A loop tyrosine, with an aspartate two residues away, marks the site studied here on the DUF1540 domain-containing protein from Eubacteriales.

Target sequence: MPFLSCSAVKCIYNEDNYCRKGDILVEGNQAQEACETCCSSFREDEGGMTAKNSAGEPSGKIQVDCTACNCRYNENEKCQAGQIAIAGSSACQCRQTECSTFSKE

Starting minibinder, 90 residues: GNLGKSKKEKEAERKEAIFALHELFTEFIKFIASLDFEEKASPEALKVKNELIDLLEIHDEYRKKMDALEVDKMIKEFAILLKKLKELMN

Structure prediction before any mutation:
Amino acid sequence: MPFLSCSAVKCIYNEDNYCRKGDILVEGNQAQEACETCCSSFREDEGGMTAKNSAGEPSGKIQVDCTACNCRYNENEKCQAGQIAIAGSSACQCRQTECSTFSKE
Amino acid sequence: GNLGKSKKEKEAERKEAIFALHELFTEFIKFIASLDFEEKASPEALKVKNELIDLLEIHDEYRKKMDALEVDKMIKEFAILLKKLKELMN
């Protein structure tokens, strides 16, 4: 399970650059570059009133499913990298996030 | 002025320190993901990489218990090792 550092601070699951969800999906089945990937699990808190709904204890190690089959770390739609970074500090939508660790084979 | 910091000021300092540490984590993660690293890493560079990974894991384990001063100490150690890794790959 990769270590995750997530910069998408507007995501309801983001806690101090960690993800409280415990698993994520990175999409990018035709991606040739990191900017063509995204964290499809991203959720912005647009209501401003929502309490975080995560159950369980947050961890830096999470399950990462990934459709970016052109990434060297993708094996059977799972990320085999030891560590990944999700970018998108200004993201308000999942498409404005990306997996900065993406590396084309 | 008065000594001591409010609970709010201490938490803000902690969050700023955590953000700065994660900027270093991101720099490290992107560096070791590059093709040049994978093709060129010496045994010494791999040893330093593993030391940096150990620091990541310590922070992950203790992140809720670490105050701003403890995070700042890790930033300094992480930054020194990351600079060394980059020099070894140069």

All structures and effects on binding are computed predictions, not measurements.

At the start, binder His22, His59 and Arg63 gather around that tyrosine, Tyr18, while binder Arg14 and Lys15 form salt bridges with target Asp16. Binder Phe25, Leu56 and Asp60 meet target Phe3, and binder Ile29 rests against target Gln83, Ile84, Ala85 and Thr101. Every replacement below is in the binder.

The first round pairs Phe25→Asn in helix 1 with Leu35→Glu in the following loop, and the binder is predicted to grip far more loosely than the starting design. Phe25 originally lies against target Phe3, and Leu35 grazes target Arg72 and Ser103. The variant cannot be placed reliably. Losing an aromatic contact is a plausible cause, but the two effects cannot be separated.

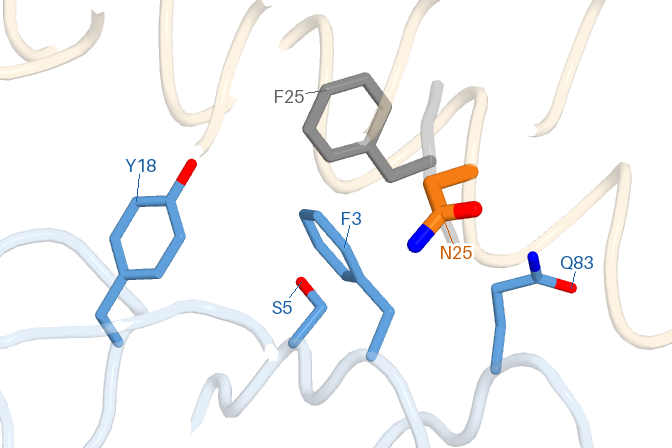
Phe25→Asn, with the old side chain in gray, the new one in orange, and target Phe3, Ser5, Tyr18 and Gln83 in blue. Only one of the repeated predictions is pictured each time, with dashes for its possible hydrogen bonds; some don't hold up in repeat predictions, and the text doesn't count them.

Carrying Ile53→Leu in helix 2, the modelled complex appears about as stable as the starting one. Isoleucine rests against target Gln83, whereas its isomer only brushes it, suggesting that this contact contributes little. The starting design stays.

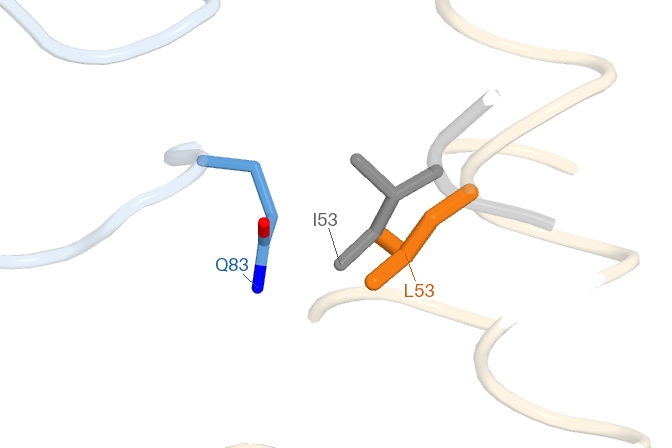
Ile53→Leu beside target Gln83.

With Glu38→Leu in the loop and Leu56→Tyr in helix 2, the predicted interaction loses much of its strength. The original residues touch target Arg72 and Phe3, respectively, and no dependable arrangement emerges for the variant. Tyrosine may be too bulky beside Phe3, although the loop replacement could also be responsible. Neither is kept.

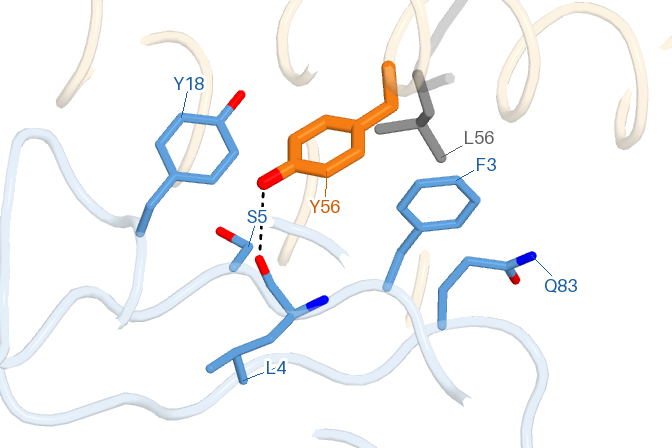
Leu56→Tyr with target Phe3, Leu4, Ser5, Tyr18 and Gln83.

Once Asp60→Ala is made in helix 2, the binder is expected to grip far more tightly than the starting design. Aspartate contacts target Phe3 and hydrogen-bonds to the backbone of target Gly60. Alanine instead sits against target Tyr18 and hydrogen-bonds to it through its own backbone. Binder His22 also gains a hydrogen bond to Tyr18, and binder Arg63 trades its bond to the target Pro58 backbone for salt bridges with target Glu15 and Asp16. Removing a carboxylate that is costly to bury probably lets the helix settle around the tyrosine. This becomes the best design so far.

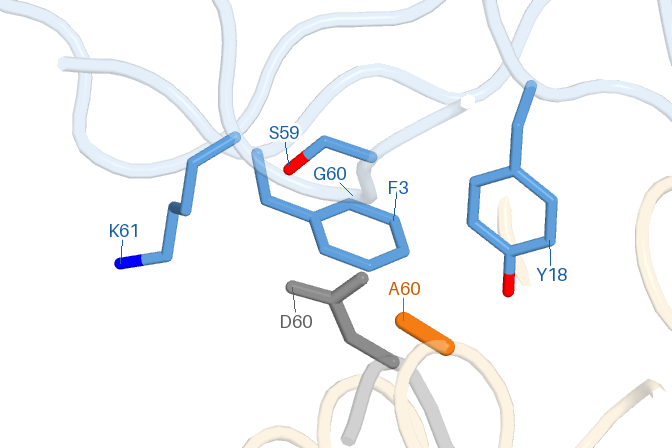
Asp60→Ala among target Phe3, Tyr18, Ser59, Gly60 and Lys61.

With Ala60→Val at the same position, the computed complex appears far less stable than the best design so far. Valine touches target Phe3, Tyr18 and Gly60, but the backbone hydrogen bond to Tyr18 disappears, as do the salt bridges of binder Arg63. Since both aspartate and valine trail alanine, small size seems to matter beyond the absence of charge. Alanine stays.

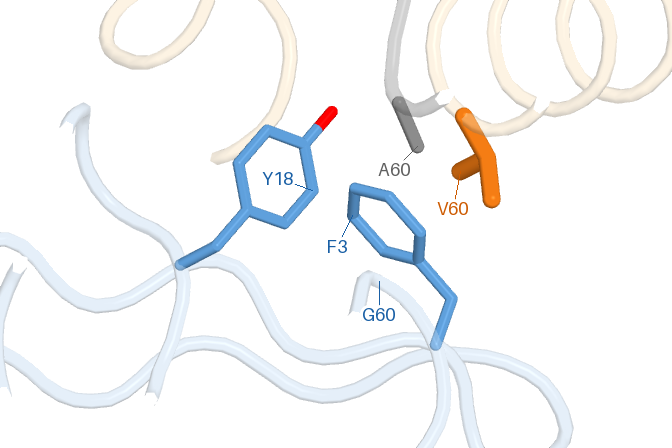
Ala60→Val with target Phe3, Tyr18 and Gly60.

The variant combining Lys49→Tyr and Leu56→Met, both in helix 2, gains predicted binding strength. Lys49 has no steady partner, whereas tyrosine lies against target Gln83 and hydrogen-bonds to it, while binder Ile53 loses that contact. Flexible methionine keeps leucine's contact with target Phe3. Binder Ala60 now reaches Phe3 too, and the backbone of binder Leu35 bonds to target Arg72. Neither replacement can be credited alone, and both are carried forward.

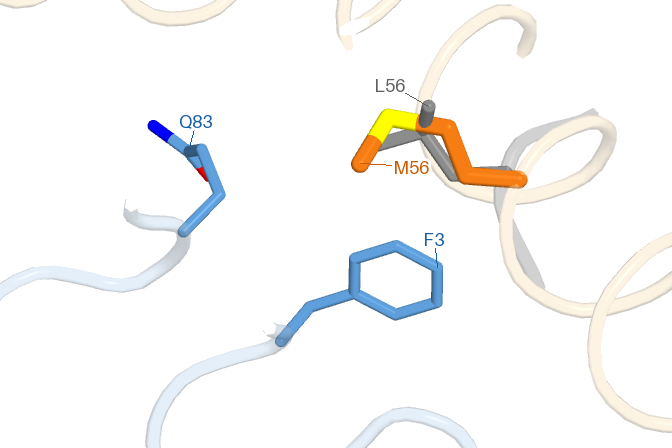
Leu56→Met beside target Phe3 and Gln83.

After Glu51→Gln in helix 2, the binder is predicted to hold the target about as tightly as the best design so far. Neither the acid nor the amide makes a lasting target contact, which may explain why the charge matters little. Glu51 is retained.

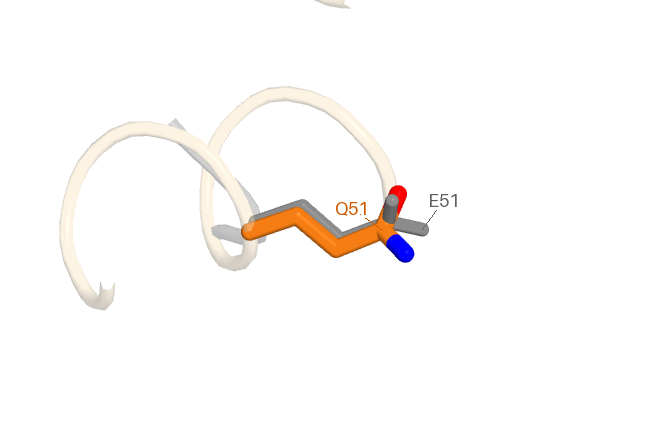
Glu51→Gln, with no target residue close enough to draw.

Carrying Leu69→Glu in helix 3, the modelled complex appears about as stable as before. This position stays off the interface whether it is hydrophobic or charged, and the replacement is not adopted.

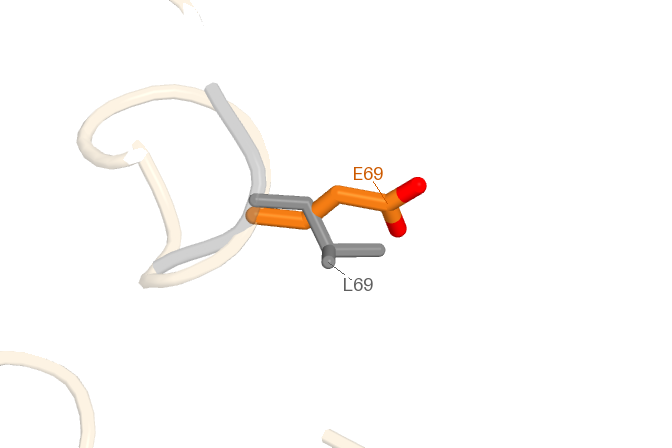
Leu69→Glu, with no target residue near enough to show.

The interaction made by the Arg63→His variant, altered in helix 2, is predicted to gain strength over the best design so far. Arginine forms salt bridges with target Glu15 and Asp16 and touches Tyr18. Histidine hydrogen-bonds to Asp16 and nestles against target Asp16, Tyr18 and Pro58, and binder Lys64 also reaches Pro58. The compact ring may fit these loops well enough to outweigh the lost salt bridges, including one between binder Glu57 and target Lys61, and a reduced contact between binder Phe25 and target Phe3. His63 is carried forward.

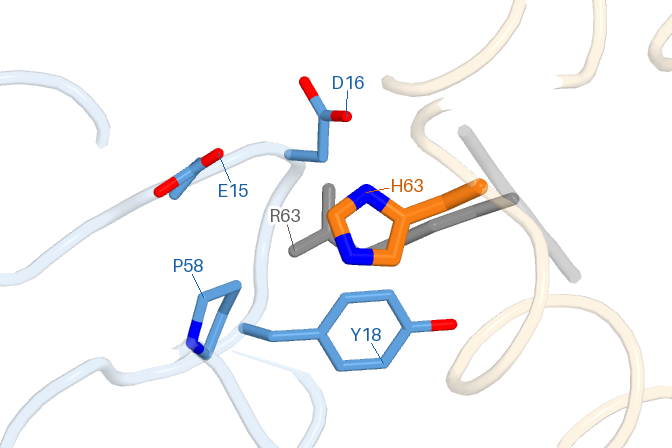
Arg63→His among target Glu15, Asp16, Tyr18 and Pro58.

Once Ala33→Glu is made in helix 1, the expected grip is far looser. Glutamate keeps alanine's contact with target Tyr73 and adds a hydrogen bond to target Ser103. However, binder Ile29 loses target Ala85 and Thr101, and binder Phe19 loses target Ser89. The longer, charged side chain seems to unseat the helix, and alanine stays.

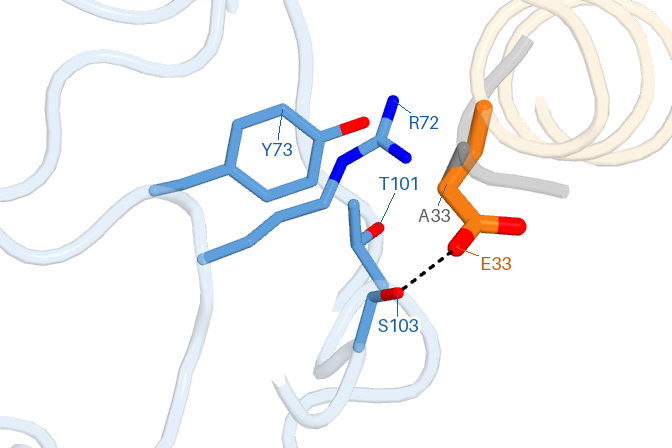
Ala33→Glu with target Arg72, Tyr73, Thr101 and Ser103.

With Phe19→Met in helix 1, the computed complex appears about as stable as the best design so far. Phenylalanine rests on target Val9 and Ser89, while methionine only skims target Asn17. The ring's contacts therefore seem dispensable, though Phe19 remains in the design.

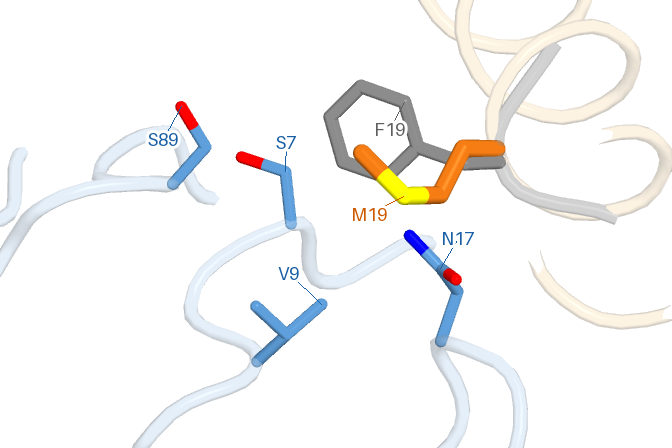
Phe19→Met near target Ser7, Val9, Asn17 and Ser89.

The interaction of the Glu57→Asn variant, altered in binder helix 2, roughly keeps its predicted strength. Both side chains make only glancing contact with target Phe3 and Lys61, and the earlier salt bridge is already gone, so there is probably little to lose. Binder Phe25 regains fuller contact with Phe3 without clear benefit, and the replacement is set aside.

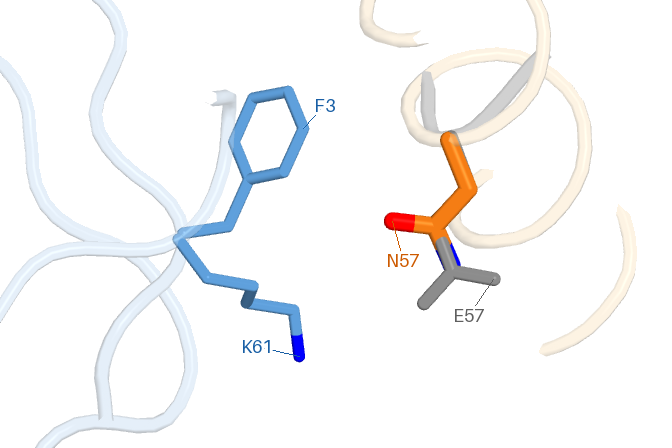
Glu57→Asn beside target Phe3 and Lys61.

After Phe25→Lys in helix 1, the binder is predicted to grip far more loosely. Phenylalanine lightly touches target Phe3, Ser5 and Tyr18. Lysine hydrogen-bonds to Ser5 and Tyr18, but binder His22 loses its hold on Tyr18 and picks up target Cys6 and Ser7. The new bonds apparently do not repay the cost of enclosing a charge and disturbing His22. Phe25 stays.

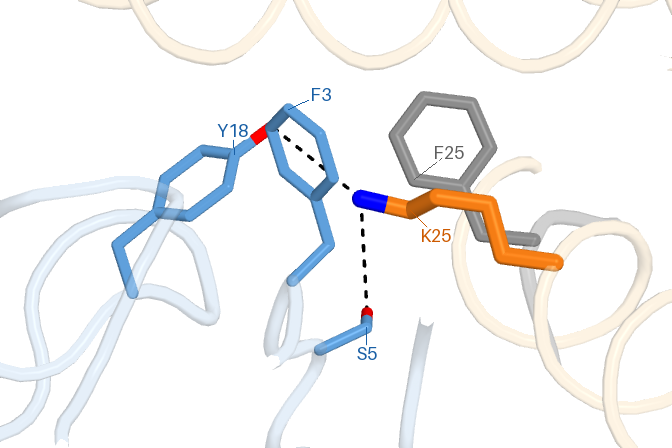
Phe25→Lys with target Phe3, Ser5 and Tyr18.

Carrying Ala33→Leu, the modelled complex appears less stable than the best design so far. Leucine reaches target Thr101 as well as Tyr73, but binder Ile29 again loses target Ala85 and Thr101, and binder Leu35 loses its backbone bond to target Arg72. The resemblance to the glutamate round points to bulk as the problem, with charge perhaps adding to it there. Alanine is retained.

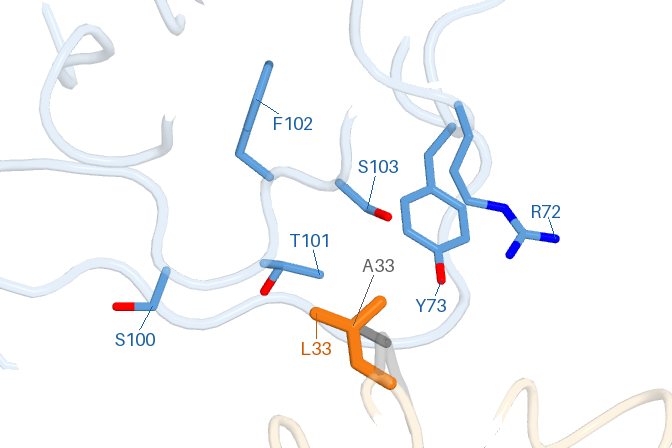
Ala33→Leu among target Arg72, Tyr73, Thr101 and Ser103.

With Leu35→Ile in the loop and Met56→Val in helix 2, the predicted interaction loses strength. Position 35 keeps its backbone bond to target Arg72, position 56 still meets target Phe3, and binder Ala33 gains a backbone bond to target Ser103. These contacts do not explain the decline, and both replacements are dropped.

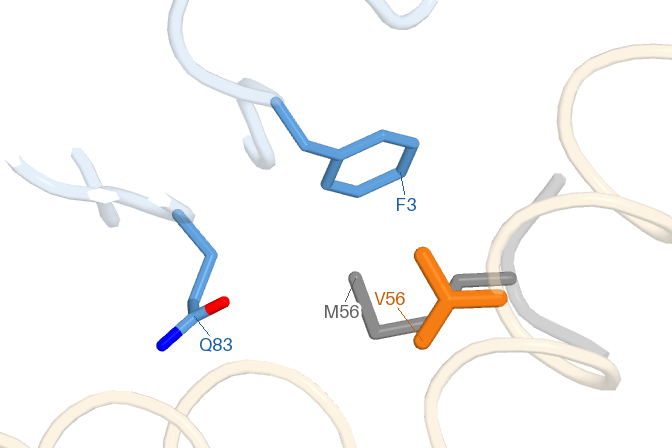
Met56→Val beside target Phe3 and Gln83.

Once Ile29→Tyr is made in helix 1, the binder is expected to hold the target far more loosely. Isoleucine spans target Gln83, Ile84, Ala85 and Thr101, whereas tyrosine meets only Gly82 and Gln83. Binder Lys30, Ala33 and Leu35 also lose target Ser100, Tyr73 and Arg72, respectively. The large ring probably pushes this end of the helix out of place, and Ile29 stays.

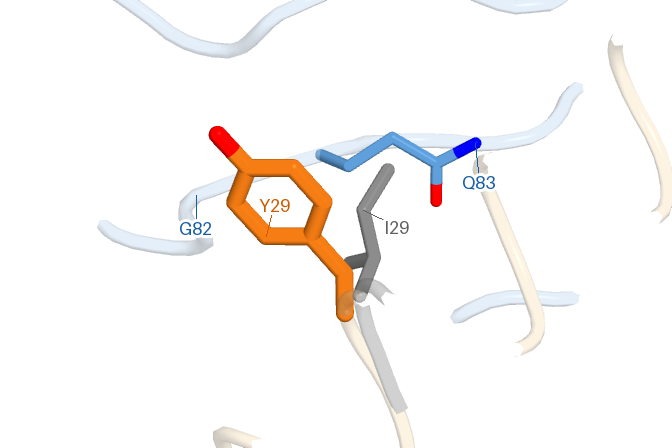
Ile29→Tyr near target Gly82 and Gln83, with the old binder laid onto the new pose.

Carrying Phe25→Met and Glu57→Arg, the computed complex appears less stable than the best design so far. Methionine contacts target Phe3 more fully than phenylalanine does, while arginine brushes Phe3 and loses glutamate's faint contact with target Lys61. Binder Ala33 gains a backbone bond to target Arg72. The contacts offer no clear cause, though either the missing ring or a positive charge near Lys61 could contribute. Neither replacement is kept.

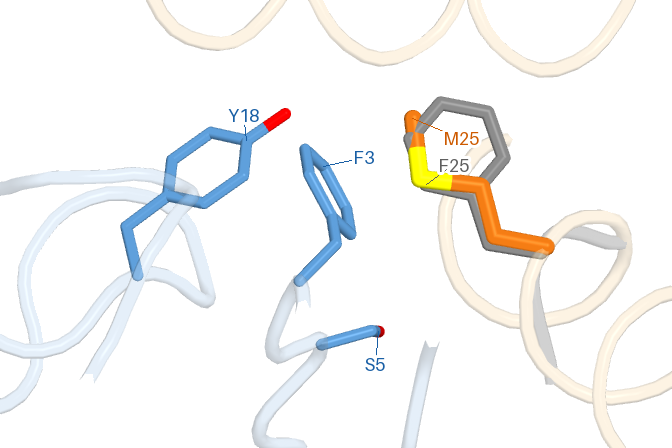
Phe25→Met with target Phe3, Ser5 and Tyr18.

The variant with Ile18→Leu and Phe25→Glu, both in binder helix 1, loses a great deal of predicted binding strength. Beforehand, Ile18 lies against target Asp16, and Phe25 sits near target Phe3, Ser5 and Tyr18. Afterwards, the binder's placement is too uncertain to assign contacts. A penalty for charge at position 25 would agree with the lysine round, but the leucine may share responsibility. Both are dropped.

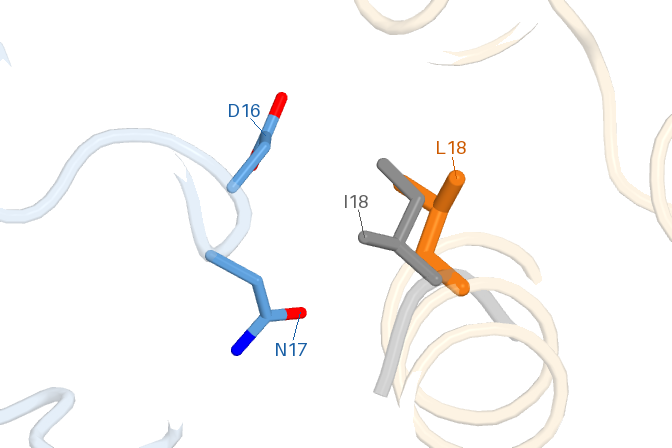
Ile18→Leu beside target Asp16 and Asn17.

The best design overall carries Lys49→Tyr, Leu56→Met, Asp60→Ala and Arg63→His. Its interface is modelled with confidence, and it is predicted to bind far better than the start.

Final sequence: GNLGKSKKEKEAERKEAIFALHELFTEFIKFIASLDFEEKASPEALKVYNELIDLMEIHAEYHKKMDALEVDKMIKEFAILLKKLKELMN

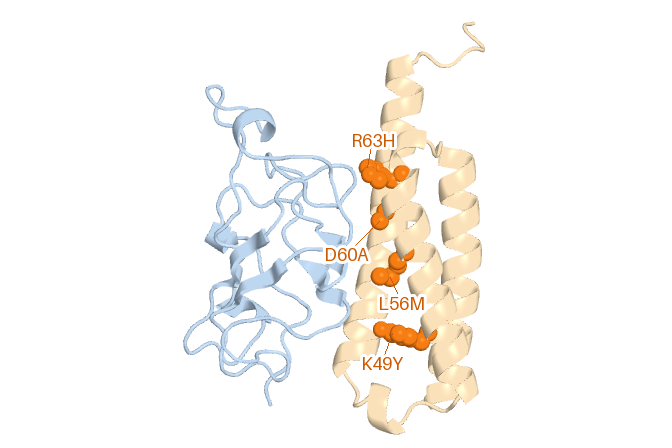
The whole final complex, with the target in pale blue, the binder in pale orange and side chains that differ from the start as orange spheres.

Against this target, the predictions favor a binder that fits closely around Tyr18, using histidines at binder positions 22, 59 and 63 and a small alanine at 60. Target Asp16 takes a hydrogen bond from binder His63 and a salt bridge from Arg14, while binder Lys64 pairs with target Glu15 and Glu57. Of these binder positions, only 60 and 63 are tested directly. Methionine at 56 against target Phe3 and tyrosine at 49 against target Gln83 are favored as a pair. On helix 1, the predictions prefer phenylalanine at 25, isoleucine at 29 against target Ala85 and Thr101, and alanine at 33 beside target Tyr73. Binder positions 19, 51, 53, 57 and 69 tolerate the single replacements tried. The features to avoid are charge at 25, a bulky ring at 29 and side chains larger than alanine at 33 or 60, even when they offer a hydrogen bond of their own.